# Substitutions in a nanobody designed against a DUF4258 protein

The target is a DUF4258 domain-containing protein from the DPANN group: MYETEDLYTYVDYICHIDTPRYKGLKIVPSISAMRDLMKHGKTLADAAEILENGHDAPRKRKKGVIERWADSGKKTFNAVAAMDYNEQAKEEVWVLVHFGKFTRKK

The starting binder is a nanobody (VHH) of 120 residues: EVQLVESGGRLVRTGGSLRLSCAASGLSVSSHESSWFRQAPGKEREVVADINGVIDKMWHADFVKGRFTISRDNAKNTVYLQMNSLKPEDTAVYYCARLGYYGDKAYYHWGQGTQVTVSS

Residues are numbered sequentially along each chain, not by an antibody scheme. All structures and outcomes here are computed predictions rather than measurements.

The site spans helices and strands of the target. The binder's first recognition loop, CDR1, meets the helical residues Ile31 and Ser32. CDR2 covers a hydrophobic patch formed by target Val65, Ala82 and Val97 and makes salt bridges to Arg35 and Asp36. CDR3 lies against target residues 28 to 31. Each variant is made from, and compared with, the best design so far, called the parent sequence.

1. Binder Tyr102, which rests on target Gln88, changes to Leu, and Tyr108, which lies against target Leu7 and Ile31, to Asn. These CDR3 substitutions leave predicted binding about as it is, and neither is kept. In a shifted pose, Leu102 meets target Cys15, Val28, Asn86 and Val93, while Asn108 has no lasting partner. Gains and losses may cancel.

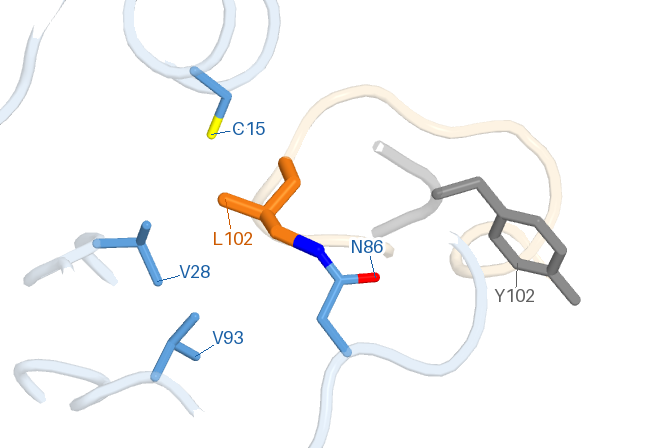
Tyr102 to Leu near target Cys15, Val28, Asn86 and Val93, with the old side chain in gray overlaid on the new pose, the new one in orange and target residues in blue. Throughout, dashed lines are the polar contacts of just the one model drawn; the text follows the consensus of the predictions, so the two can differ.

2. Binder Tyr107, which has no stable target contact, changes to His. Following this substitution, the binder is expected to bind about as tightly as the parent sequence, which stays. The pose moves, but histidine also fails to engage the target, which may explain the tie.

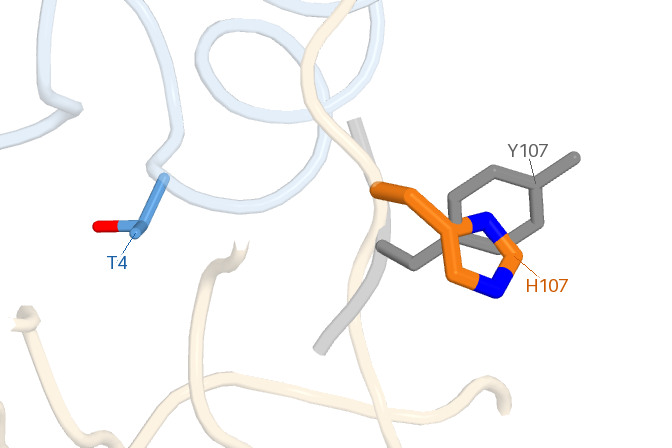
Tyr107 to His, with target Thr4.

3. Binder Trp59, which lies against target Arg35, changes to Gly. Predicted binding is weakened relative to the parent sequence. Glycine only grazes the arginine, probably because it lacks the broad surface that an indole ring offers a long, cationic side chain.

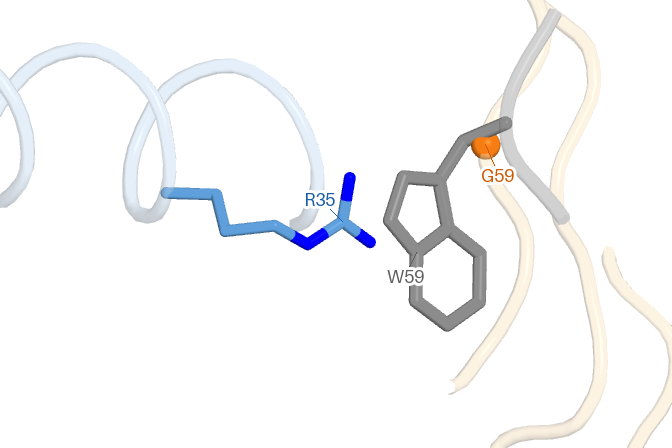
Trp59 to Gly, with target Arg35.

4. The same Trp59, beside target Arg35, changes to Asp. Here computed binding is sharply down, and the binder cannot be placed reliably. Opposite charge is apparently no substitute for the ring, perhaps because binder Asp50 already pairs with this arginine.

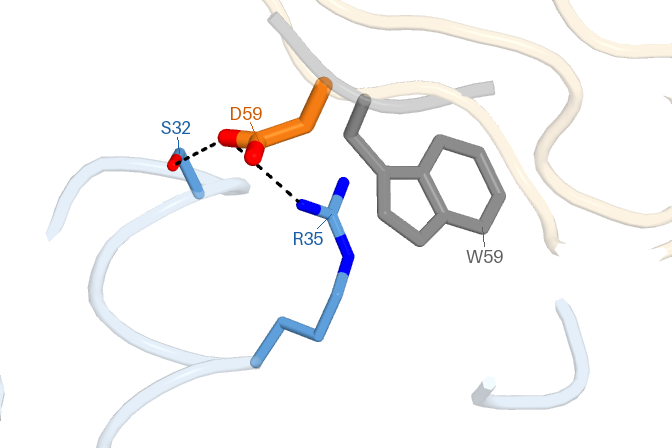
Trp59 to Asp, with target Ser32 and Arg35.

5. Binder Val54 changes to Leu and Lys57 to Tyr. The valine sits on the hydrophobic patch, while the lysine forms a salt bridge with target Asp36 and a hydrogen bond with His98. This CDR2 pair greatly weakens predicted binding, leaving no dependable pose. Crowding of the patch or loss of the charge pair could be responsible.

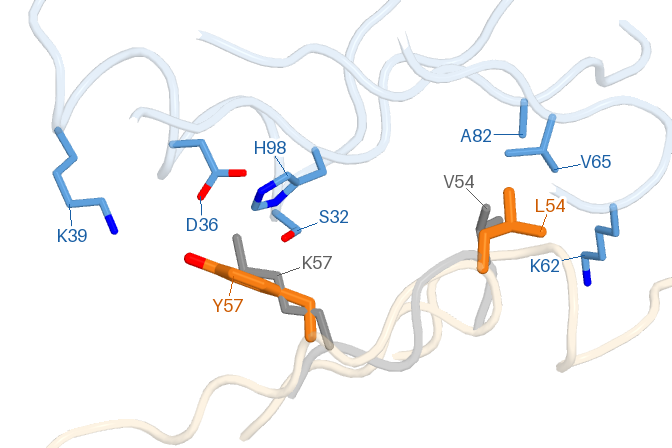
Val54 to Leu and Lys57 to Tyr, overlaid on the earlier pose, with target Asp36, Val65, Ala82 and His98.

6. Binder Glu33, which hydrogen-bonds to the backbone of target Ile31 and Ser32, changes to Asn. Afterward the binder is expected to bind far less tightly, and no convincing complex emerges. Exposed backbone NH groups at the start of a helix suit a carboxylate, and asparagine may lack both the reach and the charge.

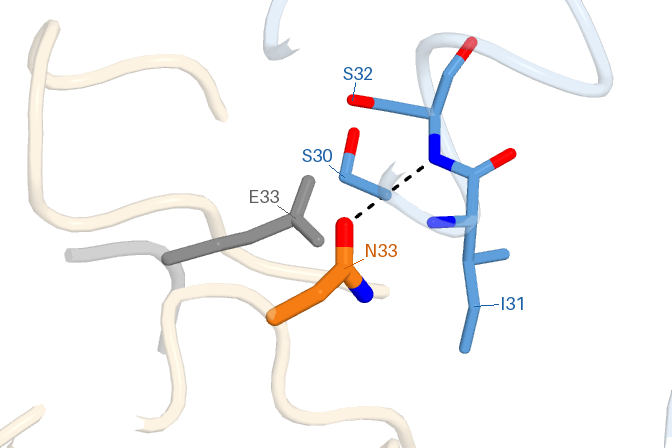
Glu33 to Asn, with target Ser30, Ile31 and Ser32.

7. Binder Gly53, which brushes target Lys62, changes to Gln, and Lys57, the partner of target Asp36 and His98, to Tyr. Modelled binding is much weaker than for the parent sequence, and the pose is unresolved. Suspicion falls on Tyr57, shared with variant 5, although it is never tested alone.

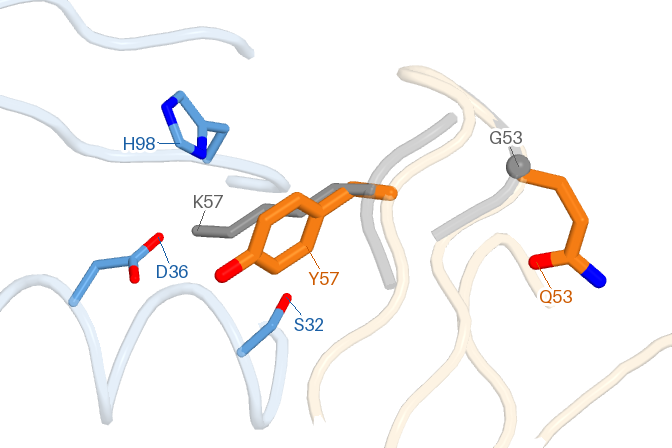
Gly53 to Gln and Lys57 to Tyr, with target Ser32, Asp36 and His98.

8. Binder Gly100, a CDR3 residue with no consistent target contact, changes to Tyr. Predicted binding is up, and this variant becomes the parent sequence. The ring settles on target Gln88, plausibly adding contact surface that outweighs the loss of packing between binder Glu33 and target Ser32.

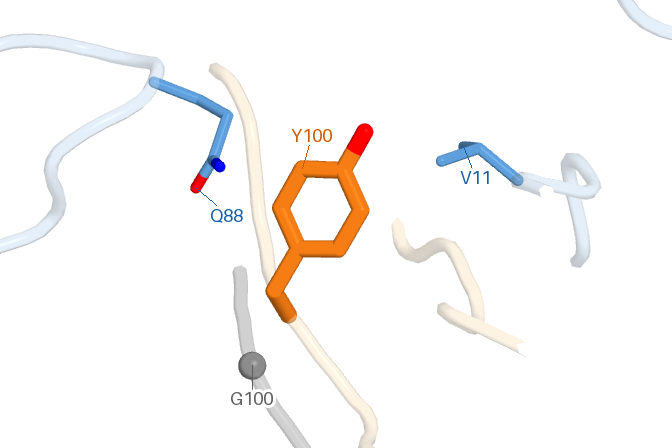
Gly100 to Tyr, with target Val11 and Gln88.

9. Binder Glu33, hydrogen-bonded to target Ile31 and Ser32, changes to Phe, and Tyr100, on target Gln88, to Leu. Together they greatly weaken predicted binding. The binder shifts: Phe33 meets target Asp84, Val95 and Val97, Leu100 finds no steady partner, and Val54 leaves target Val65 and Val97. A phenyl ring cannot replace glutamate's hydrogen bonds, though either substitution may contribute.

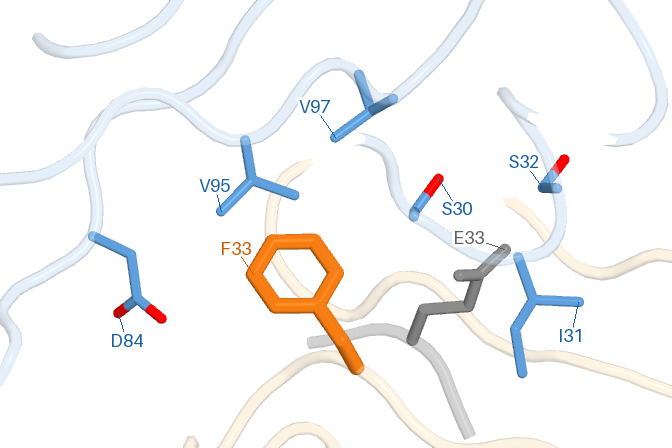
Glu33 to Phe, with target Ile31, Ser32, Asp84, Val95 and Val97.

10. Binder Leu99, which covers target Ser30 and Ile31, changes to Asp, and Gly103, in marginal contact with target Lys26, to Tyr. The resulting binder is expected to bind less tightly. Asp99 still touches Ile31 and Tyr103 gains little, but the pose moves and binder Tyr101 loses target Pro29. Placing a charge against nonpolar Ile31 is a likely cost, though the two effects are not separated.

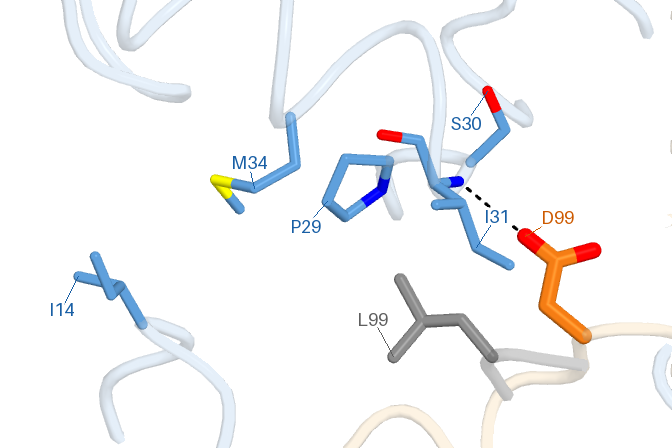
Leu99 to Asp, with target Pro29, Ser30 and Ile31.

11. Binder Ala106, which has no regular target partner, changes to Leu. Computed binding is weakened relative to the parent sequence. Yet Leu106 lies against target Tyr8 and adds a backbone hydrogen bond to it, so the contacts do not explain the loss.

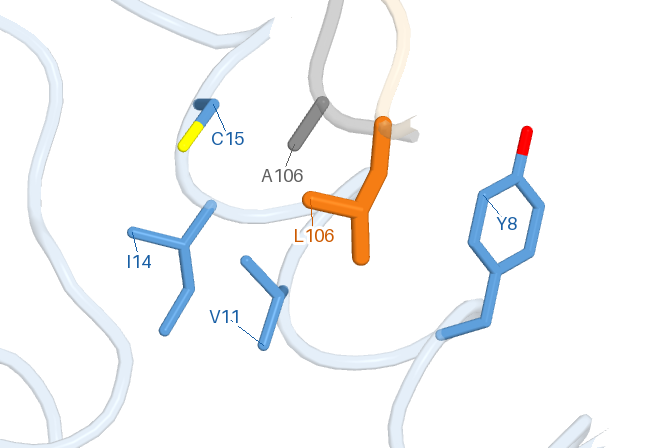
Ala106 to Leu, with target Tyr8, Val11, Ile14 and Cys15.

12. Binder Glu33, which holds the backbone of target Ile31 and Ser32, changes to Lys. Predicted binding drops steeply, with no reliable pose. Lysine's ammonium group cannot accept hydrogen bonds, which fits a need for a carboxylate here.

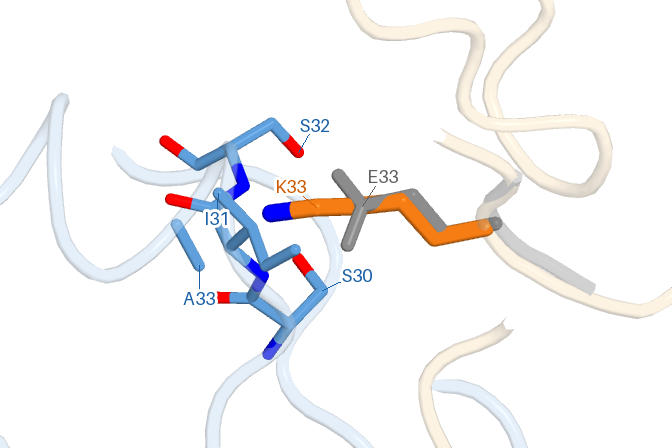
Glu33 to Lys, overlaid on the earlier pose, with target Ser30, Ile31, Ser32 and Ala33.

13. Binder Tyr101 changes to Val and the unengaged Ala106 to Leu. The tyrosine covers target Val28 and Pro29 and hydrogen-bonds to Asn86 and the Pro29 backbone. This CDR3 pair weakens predicted binding. In an altered pose, Val101 touches target Val11 and Pro29 but not Val28, and Leu106 meets target Tyr8. Since Leu106 is unfavorable alone, the valine's share is uncertain.

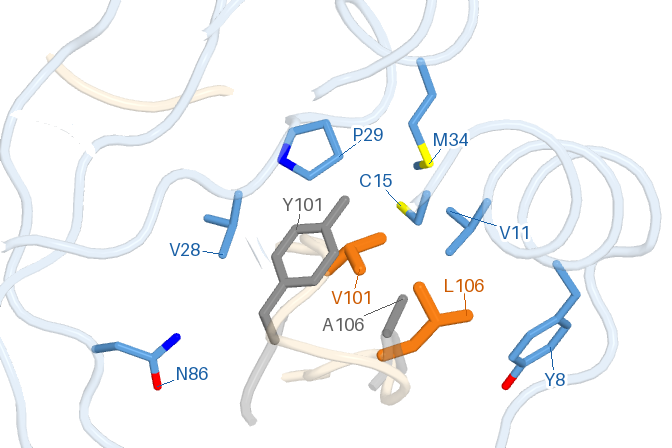
Tyr101 to Val and Ala106 to Leu, with target Tyr8, Val11, Val28, Pro29 and Asn86.

14. Binder Tyr108, which in the current parent sequence touches target Ile31, changes to Phe. Following this substitution, the binder is expected to bind more tightly, and Phe108 is carried forward. The ring contacts both Leu7 and Ile31 of the target, a nonpolar surface that probably suits it better without the hydroxyl.

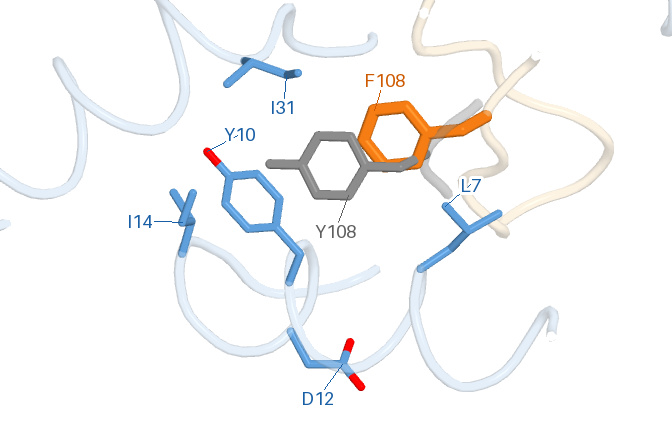
Tyr108 to Phe, with target residues including Leu7 and Ile31.

15. Binder Val29 changes to Leu and Tyr107 to Gln; neither original residue has a persistent target contact. Predicted binding is improved, and this variant becomes the parent sequence. Leu29 has no steady partner and Gln107 only skims target Tyr8, but binder framework residue Phe37 now meets target Thr4, Leu7 and Ile31. The benefit thus appears indirect.

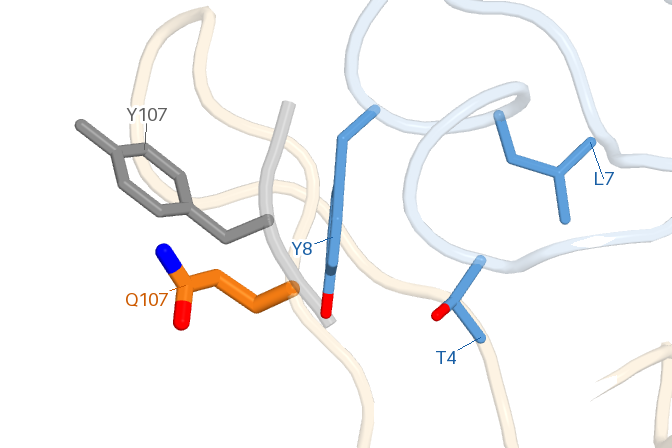
Tyr107 to Gln, with target Thr4, Leu7 and Tyr8.

16. Binder Gln107, lightly touching target Tyr8, changes back to Tyr. Computed binding is down, so glutamine stays. Tyr107 makes no stable contact, and although binder Tyr100 regains target Gln88, Phe37 loses target Leu7 and Ile31, and Glu44 loses target Glu3. This reversal isolates a contribution from Gln107, which may let the framework sit closer than a ring does.

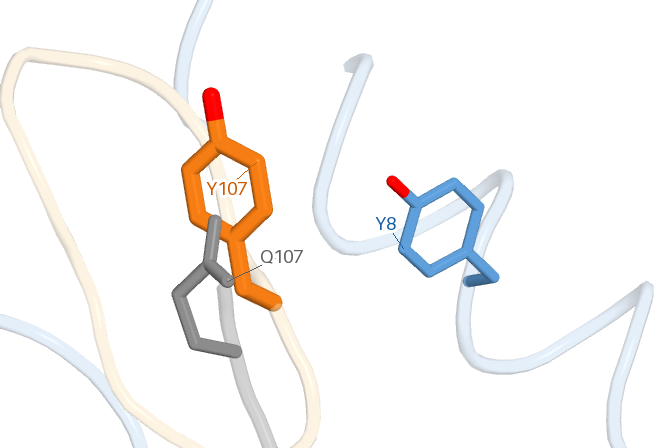
Gln107 to Tyr, with target Tyr8.

The best design is variant 15, which combines Val29 to Leu, Gly100 to Tyr, Tyr107 to Gln and Tyr108 to Phe. Its interface is modelled with confidence, and it is predicted to bind far better than the start.

Its sequence is: EVQLVESGGRLVRTGGSLRLSCAASGLSLSSHESSWFRQAPGKEREVVADINGVIDKMWHADFVKGRFTISRDNAKNTVYLQMNSLKPEDTAVYYCARLYYYGDKAQFHWGQGTQVTVSS

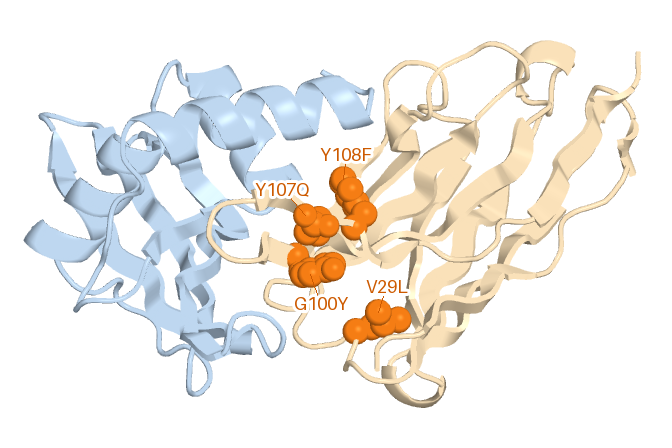
The final complex, with the target in pale blue, the binder in pale orange and the side chains that differ from the start as orange spheres.

The predictions favor a binder with polar anchors on the target helix from Ile31 to Asp36: Glu33 for its backbone, Asp50 and the aromatic Trp59 for Arg35, and Lys57 for Asp36. Around these they favor hydrophobic packing, with binder Val54 on the strand patch, Tyr101 over target Val28 and Pro29, and Leu99, Phe108 and Phe37 around target Ile31. Tyrosine is preferred to glycine at binder position 100, although its Gln88 contact does not persist, and glutamine to tyrosine at 107. The value of Leu29 alone is unknown. The predictions argue against giving up the carboxylate at 33 or the ring at 59, and against enlarging Ala106 to leucine. Less certainly, since only paired substitutions test them, they also disfavor tyrosine at 57 and a negative charge at 99.